Biochemist: The target is an immunity 8 family protein from Paraburkholderia.

Target sequence: MRAELKSVDSPDVDFETYWPEDEAFFSFPIALRIGPEGSNTSDIFQMTVCTPGWLSKQNAGKTAVLGENLLIVFSYNWPTIHSYLENRINRMMAEDWPALALKLSRFARWEFENYKIYVKSTPNGQPYVNGHLNIAP

Starting minibinder: MSERRRRIAEAAERSERRFAELGLEVRTMLPAEDDPEPPSVAQWVRRDGEWYVRSVPVEELLR

Folding the sequences together gives this model.
């Protein structure tokens, strides 16, 4: 089974119009829809696209940060960034989808990995249950 | 715009208003106009200044 990048979305940027004011200093989250090649199914994997300058400022005063789910880029060019992701993802293979998703989760947060499923039982907690926002109206 | 996409957009707006009343910023990514019947949509939730994304079954969104 081979992975295929189906689409990329962001809540913060429209890839048709976005250009950072400073190409050495930006950050935005992305959702990667990845599924089996030849299938129209996909799961969501999340990354943060950022520059070293943004990462340094965001973590000023810290000893270290684990570079989990980061795509560190050195300038902004969306077609180039998209092609990099597509090439890395579309070459990945595994026996079945669960095995492939685990490989993908080594660099991007898989939507079904480590969900915060205890929110309903804590008055102070964030409202997350089984990967859904389950807030009573 | 298809009827299904329109219903999804309206449900997403209602859901986002409900979350905003609870102090939660939520953005729902609408399906492409040429994707007639997605089973789920991506929903972004901002928590402690960070975005998190999940898939939401359309049936749950439209409920």
């Amino acid at each position: 089974m081979r992975a295929e990048l189906k689409s990329v979305d962001s809540p913060d940027v429209d890839f048709e119009t976005y250009w950072p004011e400073d190409e050495a200093f930006f950050s935005f989250p992305i959702a990667l829809r990845i599924g089996p090649e030849g299938s129209n199914t996909s799961d969501i994997f999340q990354m943060t696209v950022c520059t070293p300058g943004w990462l340094s400022k965001q973590n000023a005063g810290k000893t270290a940060v684990l570079g989990e789910n980061l795509l560190i880029v050195f300038s902004y060019n969306w077609p180039t960034i998209h092609s990099y992701l597509e090439n890395r993802i579309n070459r990945m293979m595994a026996e079945d989808w669960p095995a492939l998703a685990l490989k993908l989760s080594r660099f991007a947060r898989w939507e079904f990995e480590n969900y915060k499923i205890y929110v309903k039982s804590t008055p102070n907690g964030q409202p997350y249950v089984n990967g859904h926002l389950n807030i009573a109206p | 715009m298809s009827e299904r996409r329109r219903r999804i957009a309206e449900a997403a707006e209602r859901s986002e208003r409900r979350f905003a009343e609870l102090g939660l910023e939520v953005r729902t990514m609408l399906p492409a106009e040429d994707d007639p019947e997605p089973p789920s949509v991506a929903q972004w939730v901002r928590r402690d200044g960070e975005w998190y994304v999940r898939s939401v079954p359309v049936e749950e969104l439209l409920r």

Structural biologist: Every structure and outcome we discuss comes from computation, with no measured affinity behind it.

Biochemist: What does the binder replacement S55G do?

Structural biologist: S55, in the third strand, rests against target I44 and hydrogen-bonds to E111 through backbone and side chain. Computed binding is essentially unchanged, so serine stays. Glycine keeps only the backbone bond. The binder shifts, losing R27's salt bridge to target D12 but gaining a backbone bond from S40 to target R33, which may compensate.

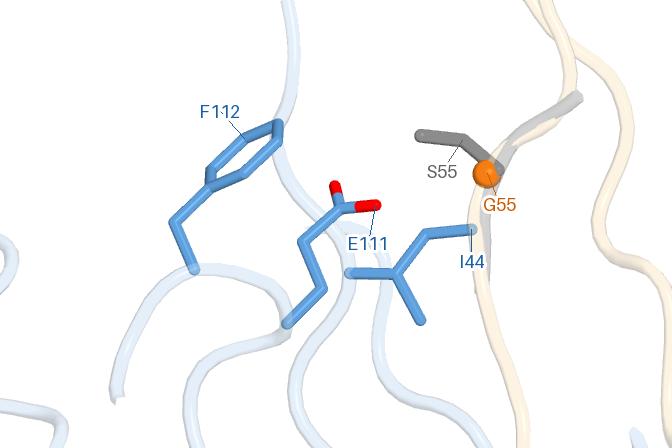
S55G near target I44, E111 and F112, with the old side chain gray, the new residue orange and target residues blue. Only one of the repeated predictions is pictured each time, with dashes for its possible hydrogen bonds; the text counts only contacts that most of the models share.

Biochemist: And M29F+Q43M+Y52A?

Structural biologist: M29, in the first strand, grazes target D9, S10 and P11; Q43 has no steady contact; Y52 brushes target Q46 and R109. Computed binding goes up, making this the working design. F29 lies against D9, S10 and P11, and its backbone bonds to target R33, though the shifted binder loses R27's salt bridge. The ring may cover that patch better, but no replacement is isolated.

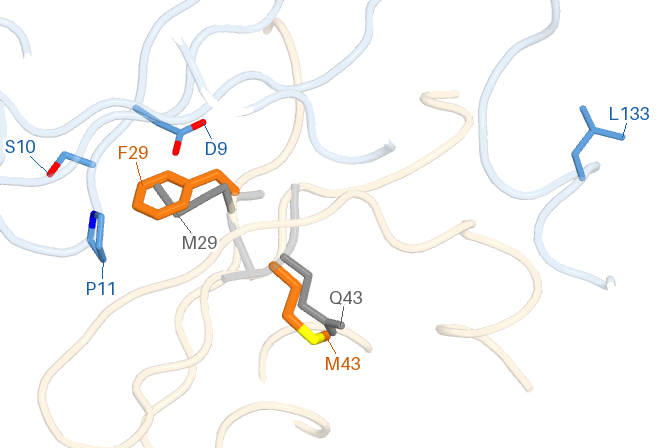
M29F and Q43M with target D9, S10, P11 and L133.

Biochemist: What about A52R+V53I?

Structural biologist: A52 skims target Q46 and R109, while V53 nestles against target A31, I44 and Q46, with a backbone bond to Q46. This comes out far behind in the prediction. No reliable pose emerges, so crowding along the strand is only a guess.

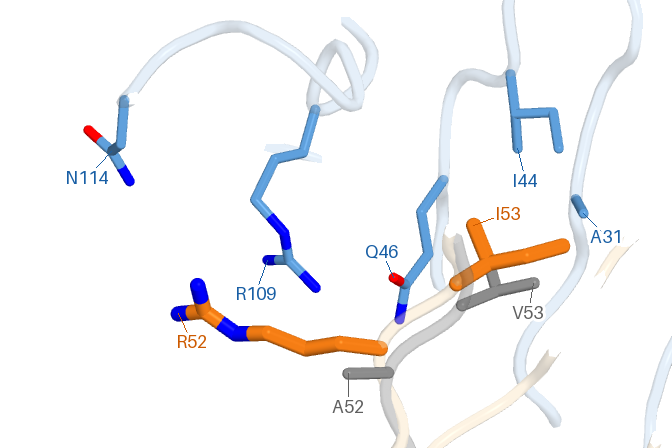
V53I and A52R with target A31, I44, Q46 and R109.

Biochemist: And A52V?

Structural biologist: A52 has just those glancing contacts, and the replacement is predicted to be harmless, though alanine stays. Valine only grazes target Q46, probably adding little.

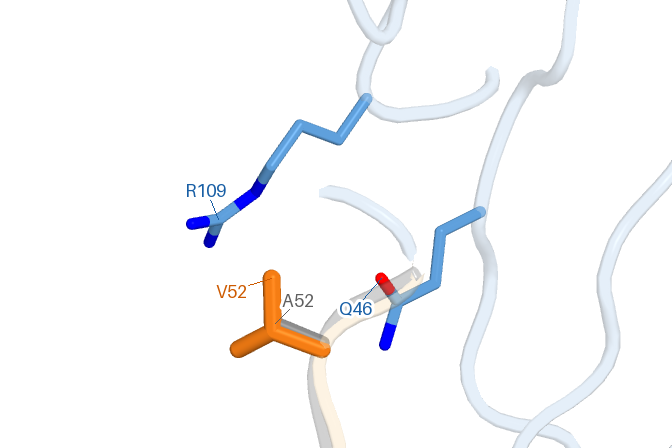
A52V with target Q46 and R109.

Biochemist: How does F29K+A52Y+S55R fare?

Structural biologist: F29 covers target D9 through P11, A52 is peripheral, and S55 meets target I44 and E111. Computed binding goes down. In a shifted pose, K29 touches target D9 and P11 and bonds to S10's backbone, while Y52 leans on target R109. R55 reaches target S42 and F112 and forms salt bridges with D43 and E111. These gains may not repay the lost backbone bonds to target R33 and E111.

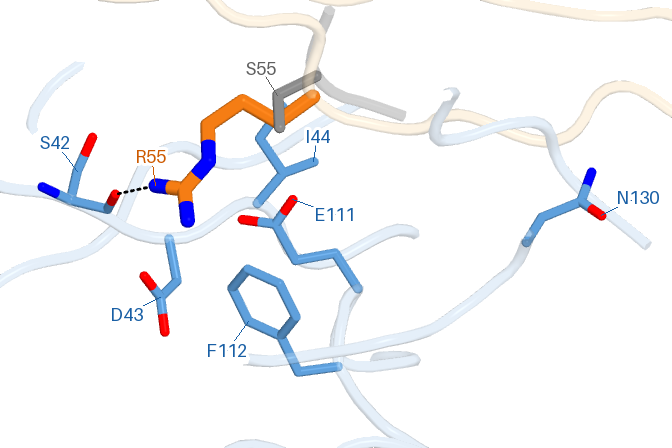
S55R with target S42, D43, I44, E111 and F112.

Biochemist: What about L24I+F29M+A52Y?

Structural biologist: L24 now lacks a steady partner, F29 covers its patch, and A52 skims the target. The prediction is level, and the working design stands. The pose shifts, with M29 keeping only target D9, I24 free and Y52 hardly touching. The contacts don't explain why nothing suffers.

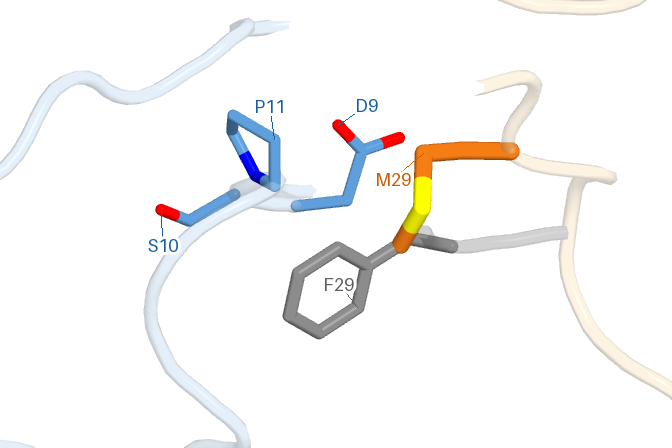
F29M with target D9, S10 and P11.

Biochemist: And S40D?

Structural biologist: S40, in the second strand, lightly touches target R33. The replacement is predicted to be helpful and is kept. The binder shifts and D40 forms a salt bridge with R33, so complementary charge is the likely reason.

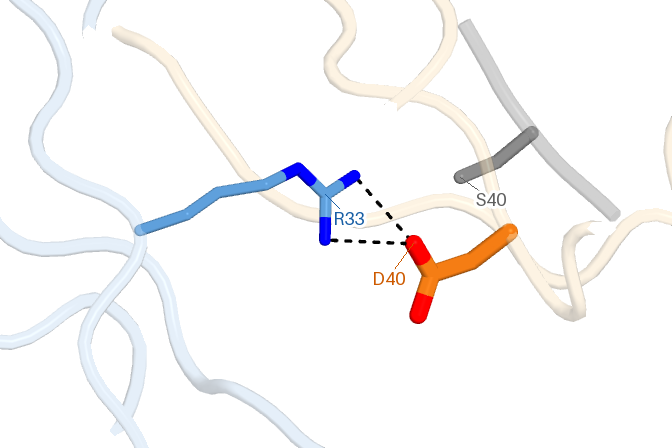
S40D with target R33.

Biochemist: What happens with L24I+A32P+D34S?

Structural biologist: All three sit in binder loops without steady target contacts. This comes out ahead in the prediction and becomes the working design. Only P32 gains a partner, target S7. Proline may also stiffen the loop, though the credit can't be divided.

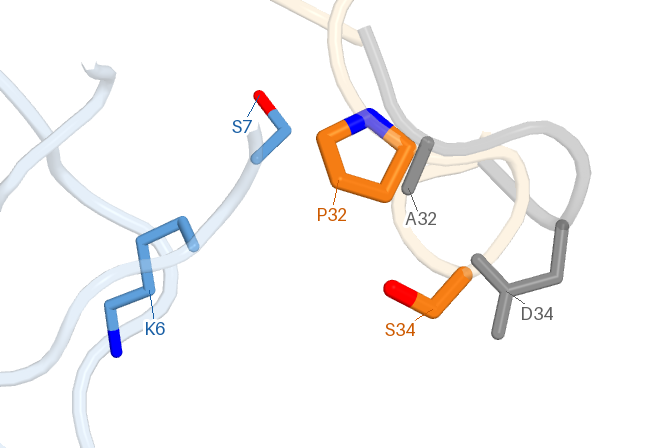
A32P and D34S with target K6 and S7.

Biochemist: And F19Y+R54H?

Structural biologist: F19, in the first helix, rests on target I135, and R54 brushes target I44 and E111. Computed binding holds steady, and neither is kept. Y19 touches target A136 and P137, bonding to A136's backbone, while H54 takes over I135. It looks like an even trade.

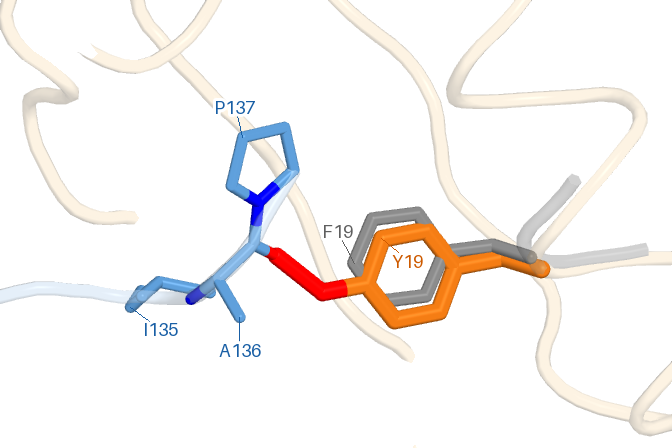
F19Y with target I135, A136 and P137.

Biochemist: What about W51R+E60H?

Structural biologist: W51 lies against target P11, D12 and P29, hydrogen-bonding to D12 and, through its backbone, to Q46. E60, in the second helix, grazes target Q126. Computed binding drops sharply, leaving no trustworthy pose. Losing a broad ring against two prolines is the likelier cause, although E60H could contribute.

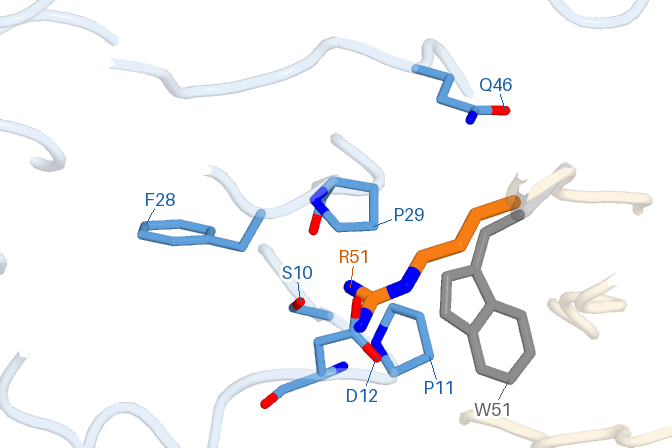
W51R laid onto the working design's pose, with target P11, D12, P29 and Q46.

Biochemist: How about S15A+P39A?

Structural biologist: Neither S15, in the first helix, nor P39, in a loop, steadily touches the target. Computed binding goes up, and both join the working design. The alanines have no steady partners either, so contacts don't explain it. Alanine's preference for helices might help at position 15.

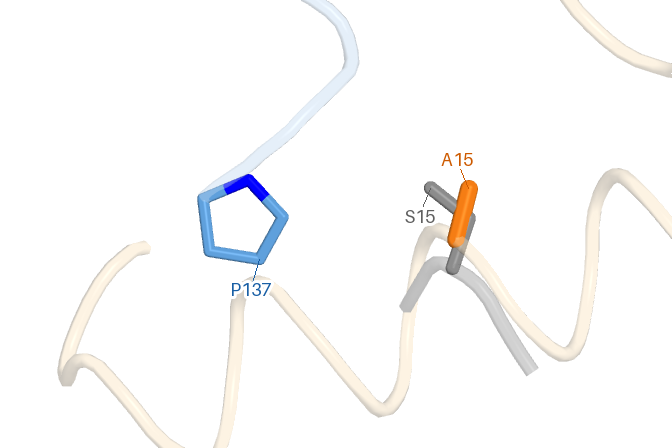
S15A with target P137.

Biochemist: And R54V?

Structural biologist: R54, in the third strand, now rests on target L133. The replacement is predicted to be very harmful. Valine still touches L133, so the contacts leave this unexplained; arginine's reach or charge may matter.

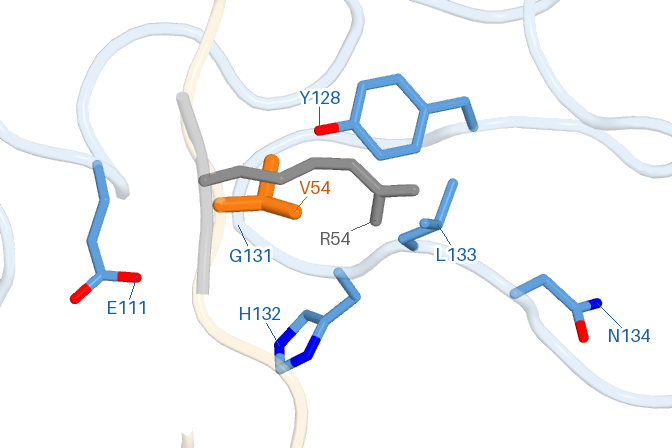
R54V with target E111, Y128, H132 and L133.

Biochemist: What does V41L do?

Structural biologist: V41, in the second strand, skims target R33. The design falls behind in the prediction. Leucine's contact is equally faint, so the cause may lie within the binder, where beta-branched valine generally suits a strand better.

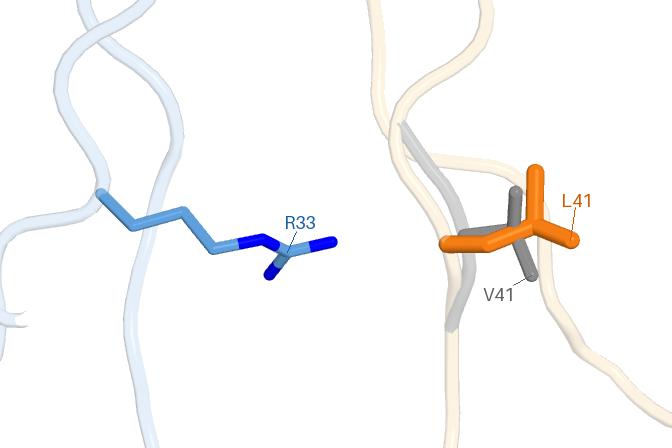
V41L with target R33.

Biochemist: And D40Y+R54L?

Structural biologist: D40 pairs with target R33, and R54 leans on target L133. Computed binding goes far down. The pose shifts, leaving Y40 just grazing R33 and L54 grazing target I44 and H132, although binder F29 regains its backbone bond to R33. Losing the salt bridge and the arginine probably both hurt, given the single replacements at these positions.

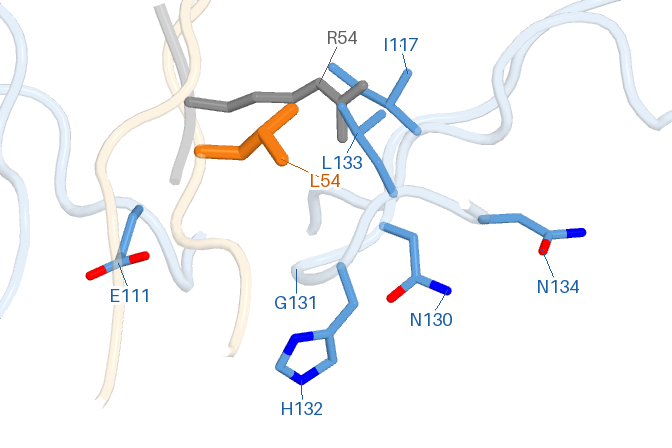
R54L with target E111, H132 and L133.

Biochemist: What about L22M+F29H+P31Y?

Structural biologist: L22, in the first helix, touches target P137, F29 covers target D9 through P11, and loop residue P31 rests on target R33. Together the replacements are predicted to be very harmful. M22 disengages, H29 keeps D9 and bonds to S10's backbone but loses P11, and Y31 meets target S7 and R33. Binder W44 and S55 gain contacts, but P32 leaves target K6 and D35 leaves target N40. The bulky tyrosine may displace that loop, though any of the three could be responsible.

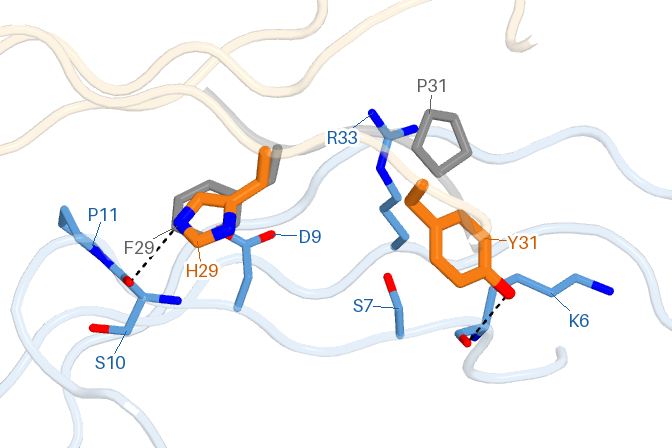
F29H and P31Y with target K6, S7, D9, S10, P11 and R33.

Biochemist: And A42V+V53T+E60D?

Structural biologist: A42 brushes target R33 and I44, V53 sits against target A31, I44 and Q46, and E60 now skims target L133 and I135. This lands far behind in the prediction. V42 presses on R33 and I44, D60 has no steady partner, and T53 adds a hydrogen bond to Q46 but loses A31. Binder W51 also loses its backbone bond to Q46, and P32 leaves target K6. A hydroxyl in a greasy site, or crowding beside it, may unsettle the strand.

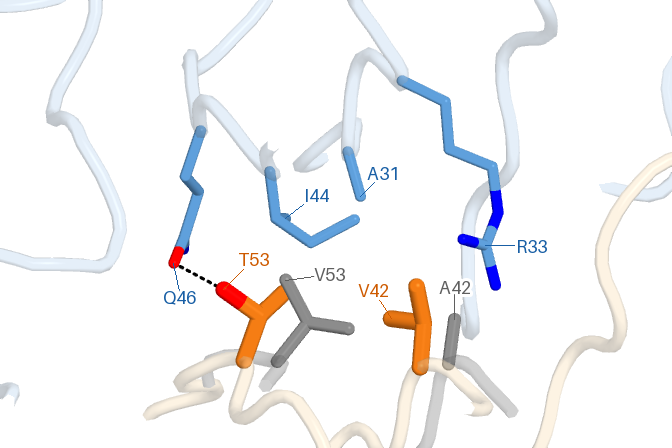
V53T and A42V with target A31, R33, I44 and Q46.

Biochemist: What does E37D do?

Structural biologist: E37 sits in a binder loop with no steady target contact. Computed binding is about the same, so glutamate stays. Aspartate finds no partner either and keeps the charge, which probably explains the tie.

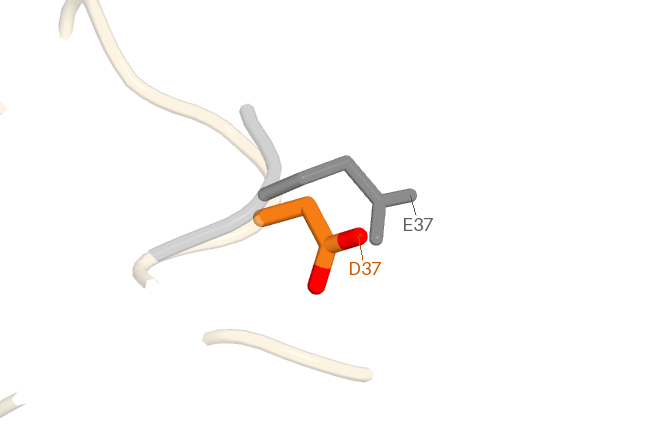
E37D, with no target residue near enough to draw.

Biochemist: Which design is best overall?

Structural biologist: The one carrying S15A+L24I+M29F+A32P+D34S+P39A+S40D+Q43M+Y52A. It comes out far ahead of the start in the prediction, with a confidently modelled interface.

Its sequence: MSERRRRIAEAAERAERRFAELGIEVRTFLPPESDPEPADVAMWVRRDGEWAVRSVPVEELLR

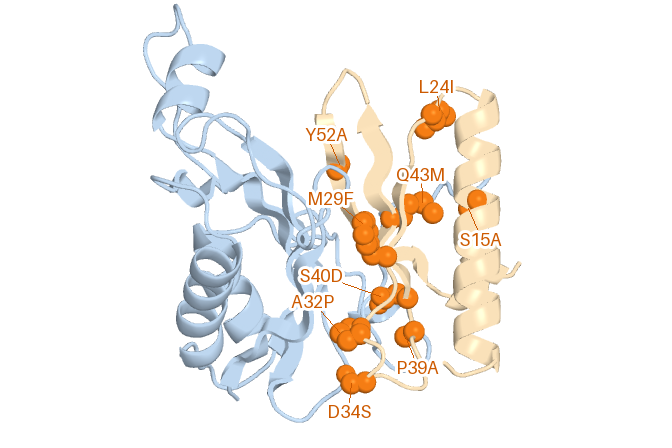
The whole final complex, target pale blue and binder pale orange, with side chains that differ from the start as orange spheres.

Biochemist: So what does this target want from a binder?

Structural biologist: The predictions favor a strand whose backbone bonds to target Q46 and E111, supported by nonpolar side chains: tryptophans at binder positions 44 and 51 against target P11 and P29, and valine at 53 against target A31 and I44. They also favor aspartate at 40 opposite target R33, arginine at 54 beside target L133, and valine over leucine at 41. Phenylalanine at 29 covers target D9 through P11, although methionine ties in one combination, and prolines at 31 and 32 meet target R33, K6 and S7.

They disfavor aliphatic side chains at 54, whereas histidine there is tolerated alongside F19Y. Replacing W51 or V53, or putting lysine or histidine at 29, also looks risky, though that evidence comes only from combined replacements. Extra polar contacts are not predicted to pay when they come at the expense of existing packing and backbone bonds.